Notebook on a nanobody against a DUF1048 domain protein

The feature that stood out on this target was an exposed phenylalanine on a helix, a greasy aromatic patch with acidic side chains close by. The target was a DUF1048 domain-containing protein from Terrisporobacter, and the binder was a nanobody. Structures and outcomes alike were computed, each outcome being a prediction that rests on a modelled interface score; nothing was measured.

Target sequence: MNIKEIIEEKKEWKAHMARVKALPKDYQIVYKEIQKYIFKVGTVEAKDSMDLLLGIVDFFEEGAALSKEVLEVTGSDVAAFCDDLMKN
Starting nanobody: EVQLVESGGGLVQAGGFLRLSCELRGSFFNLYNMAWFRQAPGKEREFVAGMDPSGNPTEFVKGRFTISRDNAKSTVYLQMSSLKPEDTAIYFCARDVLRVIKTSTSAYDYWGRGTQVTVSS

Computed backbone of the complex, before any changes:
């Protein structure tokens, strides 16, 4: 991986986290628990984990824009939510 | 651009079968509640079936209509059997971020353009 590619990946991650920081606080808290869960469950490739996390931010932005509470969109069992995200 | 694209509608004789499909394009499908509604001429749009992200269905036309989802294809299906003229309607696909299936149109914020189902006697 060359220096240009490394800089671009860092920019993408920074932009992603800026989207997370713009969410309501309760959404940010649940996002952090989801991120920990996804990395714990063993998605070892960064690209696959990033695709899942991008999908979550898109979903959370929609829920927040519609004034839904975060647990209304994830349910109280956040691990089950993550498992549904990863189903094929 | 996010799109819900319904297909599979058409003209069918009473007693016949149809399979409607709804593909979500431009968005990650797996997390959404997916639902089918229908609207007959002169009537309000009504809930037909829904399926949560866990695969749990809620079906109002019991014994005749079955909902299923295929996350790999980002598609929800409505298998329609024993069709009757009273099933004639525009069938709409909808999605929602809420975890629990809701049967009110006001609970759904994103809709497809619909597909016409016409059942002749």
């Amino acid at each position: 991986m060359n220096i240009k590619e490394i800089i671009e990946e860092k920019k993408e991650w920074k932009a992603h986290m800026a989207r997370v920081k713009a969410l309501p606080k309760d959404y940010q808290i649940v996002y952090k628990e989801i991120q920990k869960y996804i990395f714990k469950v063993g998605t070892v490739e960064a690209k696959d984990s990033m695709d899942l996390l991008l999908g979550i931010v898109d979903f959370f932005e929609e829920g927040a824009a519609l004034s839904k509470e975060v647990l209304e969109v994830t349910g109280s069992d956040v691990a089950a939510f993550c498992d549904d995200l990863m189903k094929n | 651009e996010v799109q819900l694209v319904e297909s599979g509608g058409g003209l069918v004789q009473a007693g016949g079968f149809l399979r409607l499909s709804c593909e979500l394009r431009g968005s990650f499908f797996n997390l959404y509640n997916m639902a089918w509604f229908r609207q007959a001429p002169g009537k309000e749009r009504e809930f037909v079936a829904g399926m949560d992200p866990s695969g749990n269905p809620t079906e109002f036309v019991k014994g005749r209509f079955t909902i299923s989802r295929d996350n790999a294809k980002s598609t929800v299906y409505l298998q329609m059997s024993s069709l009757k003229p009273e099933d004639t309607a525009i069938y709409f696909c909808a999605r929602d971020v809420l975890r629990v299936i809701k049967t009110s149109t006001s609970a759904y914020d994103y809709w497809g353009r619909g597909t016409q189902v016409t059942v002749s006697s």

Residues were numbered sequentially along each chain, not by an antibody scheme. The phenylalanine was target F59. Around it the target offered L52, G55, I56, F81 and L85 as nonpolar surface, E62, E72 and D84 as acids, and K68 and K87 as bases. In the starting model, binder CDR1 (F28, N30, L31, Y32) covered the F59 and L85 side, CDR2 (P53, S54) met D84 and K87, and CDR3 (R95 to D109) ran past E62, K68 and E72. Each variant below was compared with the parent sequence, meaning the best design at that point.

The first edit was R99P, in the middle of CDR3. By the score this variant was far inferior, so the parent sequence stayed. Binder R99 had formed a salt bridge with target D84, shared a backbone-to-backbone hydrogen bond with E72, and rested on T74, G75 and F81. With P99 the model gave no placement worth trusting. Proline has no positive charge to offer D84 and no backbone N-H, which probably explains much of the loss.

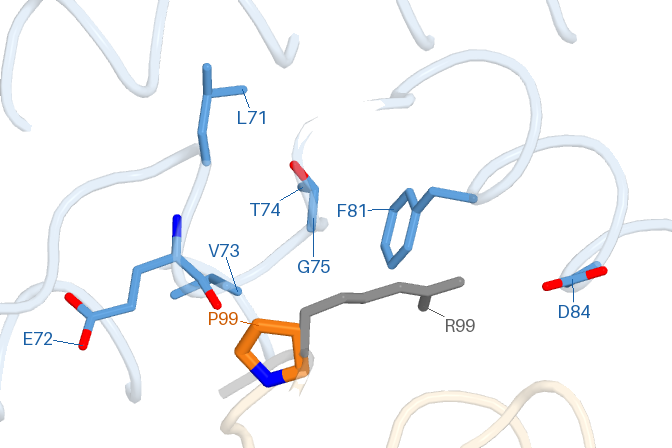
Close-up of R99P, with the old side chain in gray, the new one in orange and target residues including E72, T74, F81 and D84 in blue. Dashes in these pictures mark polar contacts in a single prediction; the description keeps to bonds found in a majority of the models.

Next came D109T, near the end of CDR3. Computed binding went up, and the variant became the parent sequence. Binder D109 had only touched target L66. T109 kept that contact and added a hydrogen bond to E62, while R99 lost its contact with F81. The likely reason is charge: an aspartate near E62 sets two negative groups close together, and threonine is neutral.

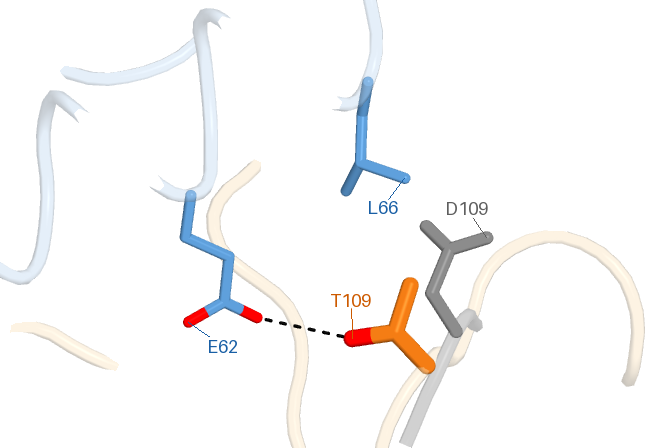
Close-up of D109T beside target residues E62 and L66.

The edit Y32F removed a single hydroxyl from CDR1. The variant was much less likely to bind, by the model, and was dropped. In the parent sequence, binder Y32 lay against F59 and hydrogen-bonded to E62. Phenylalanine could still offer a ring to F59 but nothing to E62, a plausible cause of the fall. No reliable pose came back, so the new contacts could not be read.

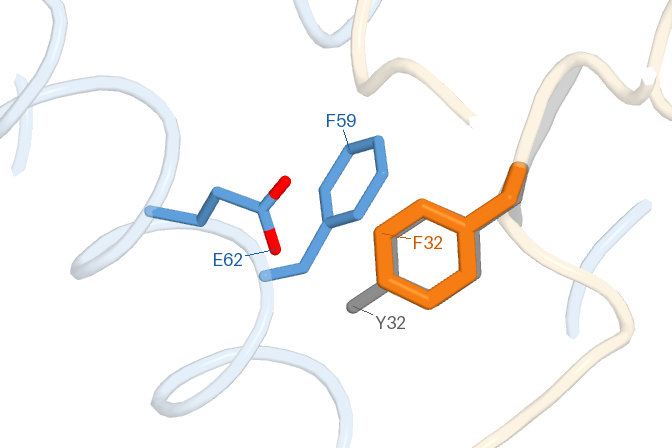
Close-up of Y32F beside target residues F59 and E62.

Three edits were then made together: S54E in CDR2, with R95K and L98E in CDR3. The combination ranked far lower by the model, and the parent sequence was kept. S54 had hydrogen-bonded to target D84 and, through its backbone, to K87; R95 had held a salt bridge with E62; L98 had lain along K68 and E72. The variant's own pose was too uncertain to interpret. Two new glutamates facing D84 and E72 would be expected to meet like charge, but the trial could not say which edit did the harm.

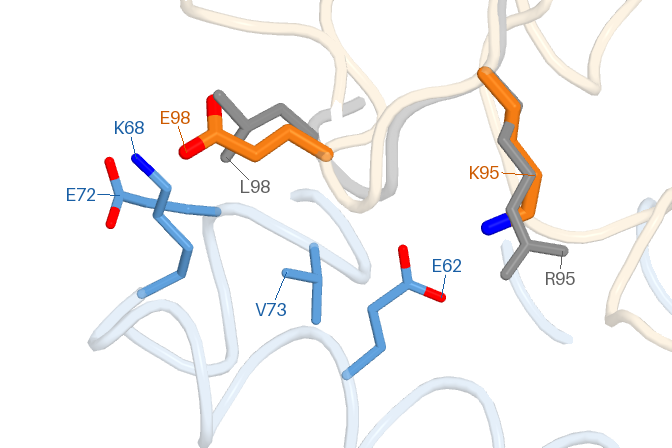
Close-up of L98E and R95K, the variant laid onto the earlier design's pose, with target residues E62, K68, E72 and V73.

The same three positions were changed again, this time as S54D, R95M and L98Y. This variant too was predicted to impair binding severely, and it was not carried forward. Methionine has no charge with which to answer E62, and D54 would sit as an acid near D84, so either could have contributed. The model again failed to settle on a dependable pose, and the three effects could not be separated.

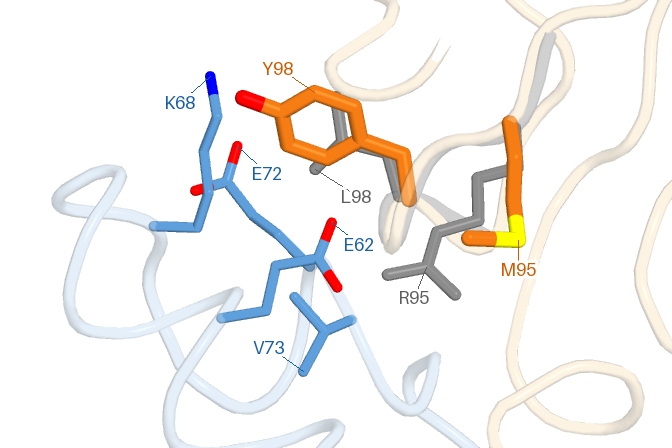
Close-up of L98Y and R95M, the variant laid onto the earlier design's pose, with target residues E62, K68, E72 and V73.

V97N put a polar side chain at a nonpolar position in CDR3. Computed binding went down, and the parent sequence stood. V97 had nestled among target F59, E62 and V73. N97 kept the first two, hydrogen-bonded to the backbone of F59 and to K68, but lost V73. Binder D96 also gained a salt bridge with K68, R99 touched F81, and P53 left D84. The added polar contacts evidently did not make up the difference; an amide is probably a poorer partner than valine for this nonpolar surface.

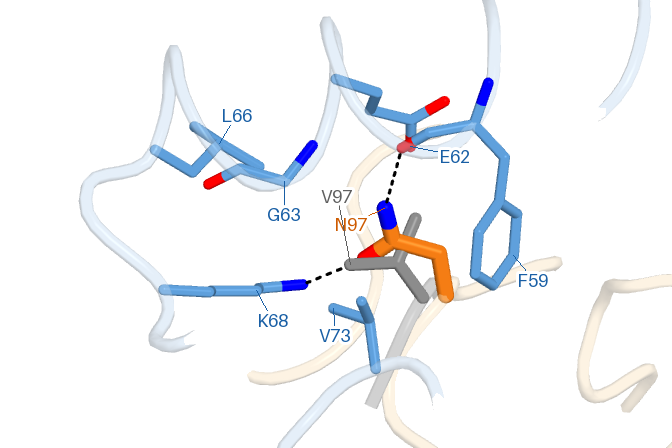
Close-up of V97N among target residues F59, E62, K68 and V73.

F28Y added a hydroxyl at the start of CDR1. The variant was superior by the score and became the parent sequence. The contact list gave no clear reason. F28 had touched L52, G55 and L85, whereas Y28 kept only L52. L31 picked up G55, but P53 lost D84 and S54 lost its backbone hydrogen bond to K87. On contacts alone this looked like a net loss, so the gain was recorded without an explanation.

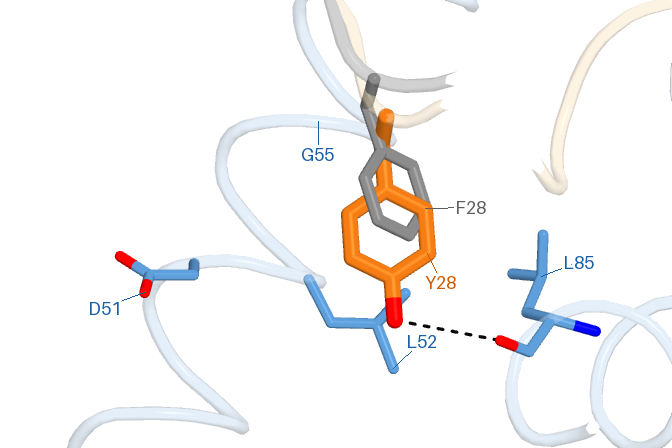
Close-up of F28Y near target residues D51, L52, G55 and L85.

Y110N replaced an aromatic residue near the end of CDR3. It ranked lower by the model, and the edit was not kept. Y110 had lain against target E62; N110 hardly reached it, and neighbouring T109 lost its contact with L66. The smaller side chain probably left part of this edge uncovered.

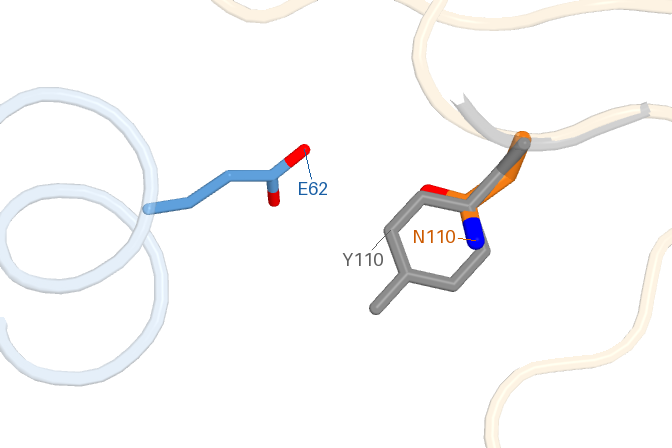
Close-up of Y110N beside target residue E62.

R99P was tried a second time, now on a parent sequence carrying T109 and Y28. The result was again far inferior by the score, and the parent sequence was unchanged. R99 still had its salt bridge with D84 and its backbone pairing with E72, and it now rested on V73, T74 and F81. Once more the proline variant gave no pose to rely on. The two earlier improvements had not made position 99 any more tolerant of proline.

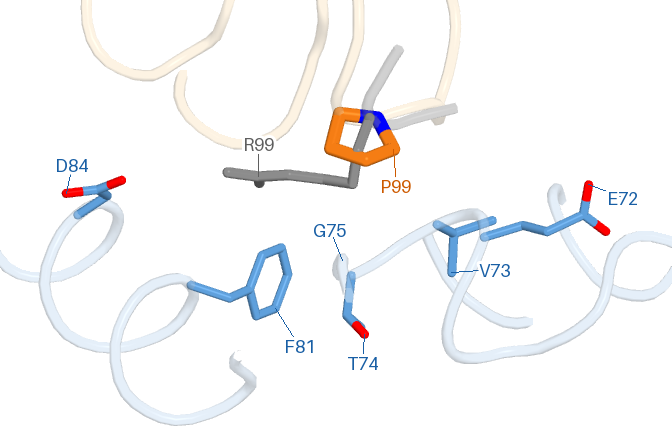
Close-up of R99P in the updated parent sequence, with target residues E72, V73, T74, F81 and D84.

V97A simply trimmed the valine. The variant was much less likely to bind, by the model, and was set aside. A97 still touched F59 and E62 but no longer V73. Around it, L98 lost E72, and T109 lost both its hydrogen bond to E62 and its contact with L66. Alanine is nonpolar too, so size was the likelier problem: the smaller side chain filled less of the space.

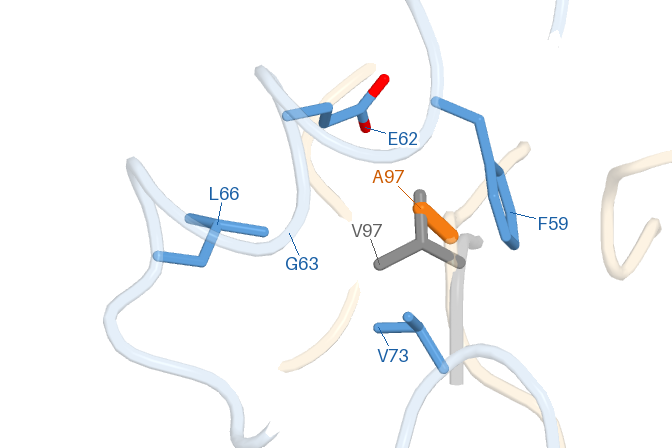
Close-up of V97A among target residues F59, E62, L66 and V73.

Another triple variant combined Y28H in CDR1 with L98Y and Y110Q in CDR3. It was predicted to impair binding badly, and the parent sequence remained. H28 hydrogen-bonded to the backbone of target D51 and touched G55, but gave up L52. Y98 kept the K68 and E72 contacts of L98. Q110 lost E62, much as N110 had. Y32 gained a hydrogen bond to E62, while N30 lost L85 and R99 lost V73. Losing the aromatic ring at 110 may have contributed, but no single edit could be blamed.

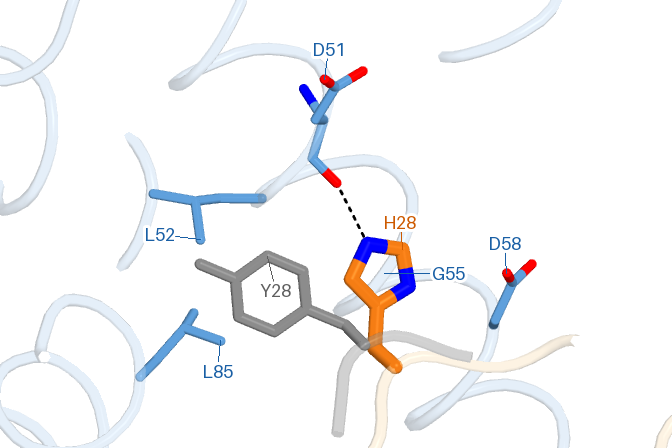
Close-up of Y28H near target residues D51, L52, G55, D58 and L85.

N30L in CDR1 was combined with L98N and A107E in CDR3. Computed binding went up, and all three edits passed into the parent sequence. N30 had hydrogen-bonded to the backbone of L85 and K87 while touching L85; L30 kept only the contact with L85. N98 dropped E72 but hydrogen-bonded to K68. A107 had made no lasting contact, and E107 formed a salt bridge with K68. Opposite charge makes that last change easy to rationalize, though the gain belonged to the set and could not be assigned to one edit.

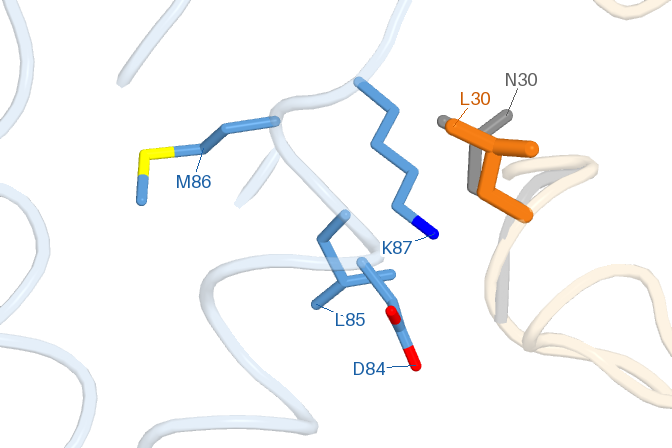
Close-up of N30L near target residues D84, L85, M86 and K87.

L31I, Y32V and R95Q were then tested together. The variant ranked far lower by the model, and the parent sequence was retained. L31 had reached G55, I56, F59, F81 and L85, Y32 had lain on F59, and R95 had paired with E62. In the new model the nanobody sat elsewhere: I31 met V30, E33, L71 and V78, while V32 and Q95 only grazed E33. The set removed an aromatic ring and a positive charge, both plausible anchors for the original pose, but their shares could not be told apart.

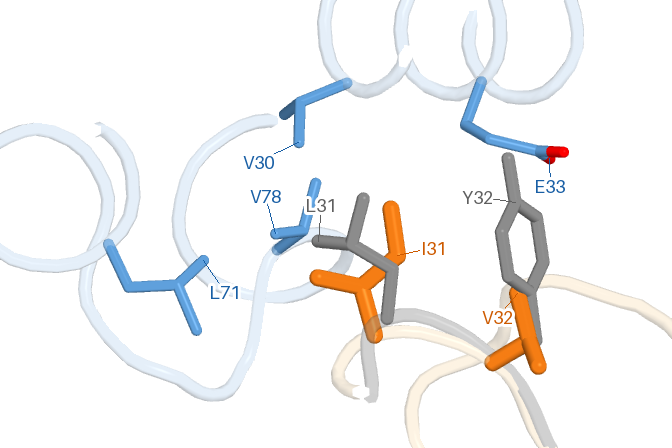
Close-up of L31I and Y32V, the old binder laid onto the new pose, with target residues V30, E33, L71 and V78.

Y28I exchanged the ring at position 28 for a branched aliphatic chain. It was inferior by the score and was not adopted. Y28 had touched D51 and L52; I28 touched L52 and G55. L30 lost L85 and L31 lost G55. Isoleucine is nonpolar but has neither ring nor hydroxyl, which may be why it served less well here.

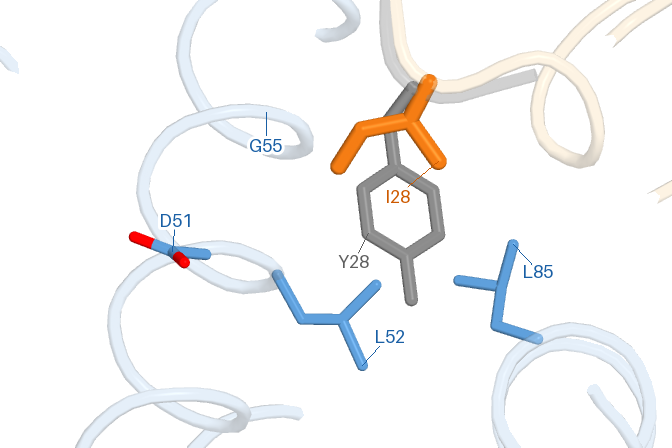
Close-up of Y28I near target residues D51, L52, G55 and L85.

V97P returned to the valine in CDR3. The variant was less likely to bind, by the model, so V97 stayed. P97 kept F59, E62 and K68 and reached L66, but lost V73. L30 moved from L85 to N88, and N71 gained a hydrogen bond to N88. The contact total hardly suffered; the missing V73 contact was the change shared with the asparagine and alanine variants.

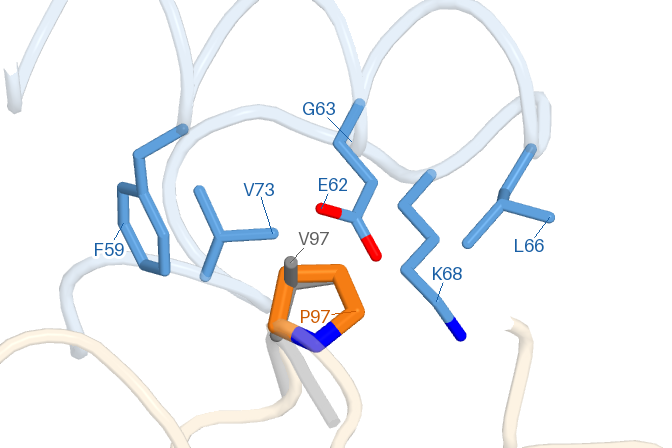
Close-up of V97P among target residues F59, E62, L66, K68 and V73.

V97G, N98H and T109S were made together in CDR3. Computed binding went down sharply, and the parent sequence was kept. G97 made only slight contact with F59. H98 stayed against K68 but lost the hydrogen bond, and S109 lost both E62 and L66. R99's backbone pairing with E72 and E107's salt bridge with K68 also disappeared. Glycine has no side chain with which to fill the valine's place, a probable contributor, though the other two edits may have added to the damage.

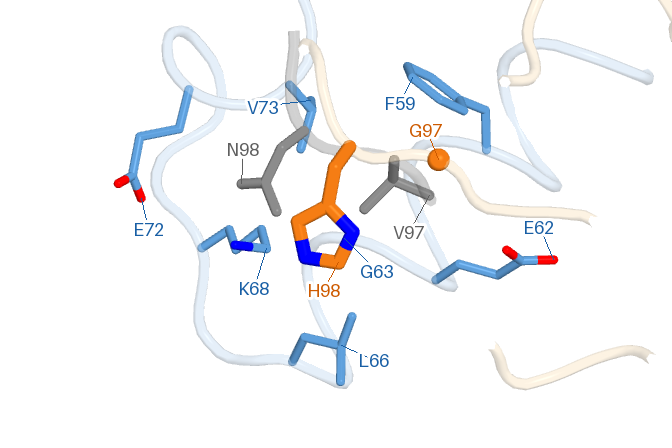
Close-up of V97G and N98H among target residues F59, E62, K68, E72 and V73.

N98Y was tested alone. It was predicted to impair binding, and N98 was kept. Y98 touched K68 and E72 but lost the hydrogen bond to K68, and E107 lost its salt bridge there. D96 took up a salt bridge with K68, L30 touched N88, and N71 hydrogen-bonded to N88. The larger side chain may have disturbed the polar arrangement around K68.

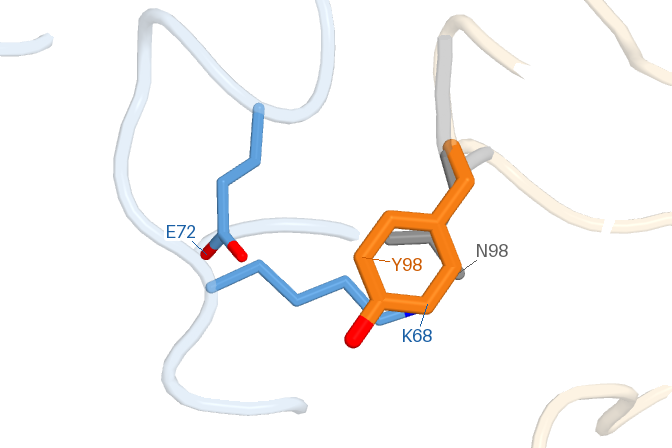
Close-up of N98Y beside target residues K68 and E72.

L31F enlarged the nonpolar side chain at the centre of CDR1. The variant was far inferior by the score, and the parent sequence stood. F31 kept every contact of L31, with G55, I56, F59, F81 and L85, and added L52. Nearby, Y28 moved from L52 to G55, L30 from L85 to N88, Y32 gained a hydrogen bond to E62, and V97 lost K68. The contacts did not explain so large a drop; crowding by the bulkier ring is only a possibility.

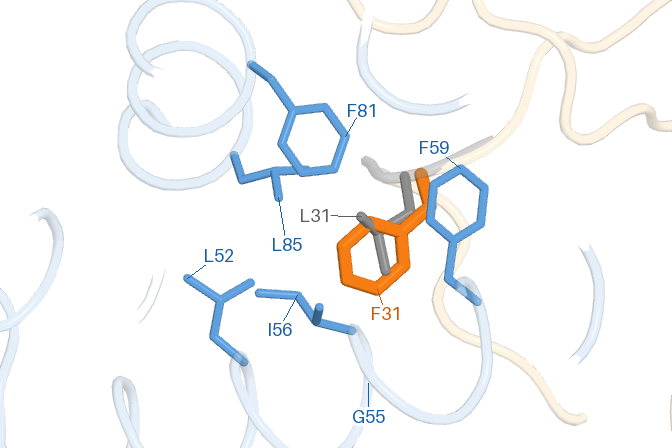
Close-up of L31F among target residues L52, G55, I56, F59, F81 and L85.

The best design was therefore the parent sequence that had gained D109T, then F28Y, then N30L, L98N and A107E together. It was predicted to be far superior to the starting nanobody, with a confidently modelled interface.

Final nanobody: EVQLVESGGGLVQAGGFLRLSCELRGSYFLLYNMAWFRQAPGKEREFVAGMDPSGNPTEFVKGRFTISRDNAKSTVYLQMSSLKPEDTAIYFCARDVNRVIKTSTSEYTYWGRGTQVTVSS

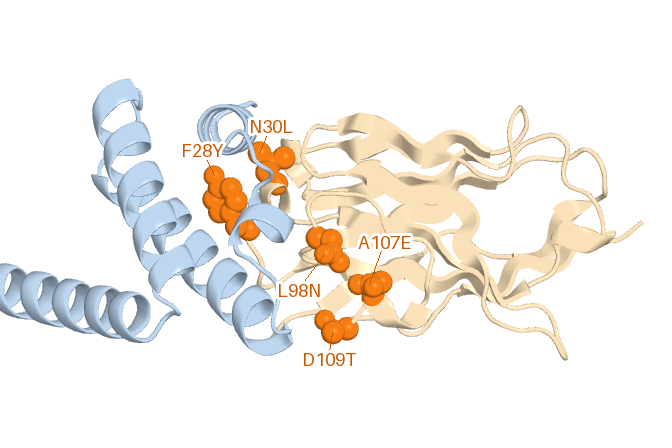
The whole final complex, target in pale blue and binder in pale orange, with the side chains that differ from the start shown as orange spheres.

Taken together, the predictions favored a binder that covered F59 with nonpolar and aromatic side chains and met the surrounding charges with opposite ones. L31 spanned G55, I56, F59, F81 and L85, and phenylalanine there was strongly disfavored. Y32 was best left as tyrosine, although its hydrogen bond to E62 was not present in every parent model. V97 needed to remain a mid-sized nonpolar residue: asparagine, alanine and proline each scored worse alone, and glycine failed in a combination. Position 28 favored tyrosine over phenylalanine and isoleucine, for reasons the contacts left open.

For the charges, R99 suited D84 and E72, and proline there was heavily penalized both times. R95 paired with E62; lysine, methionine and glutamine all appeared in failed variants, but never alone. Threonine at 109 was favored over aspartate beside E62, and tyrosine at 110 over asparagine. K68 seemed to welcome N98 and E107, with tyrosine at 98 worse than asparagine, though the separate merits of L30, N98 and E107 were never isolated. The predictions advised against adding acids near E62, E72 or D84, shrinking V97, or trading away the R99 contacts, with the case against acids at 54 and 98 resting only on combined edits.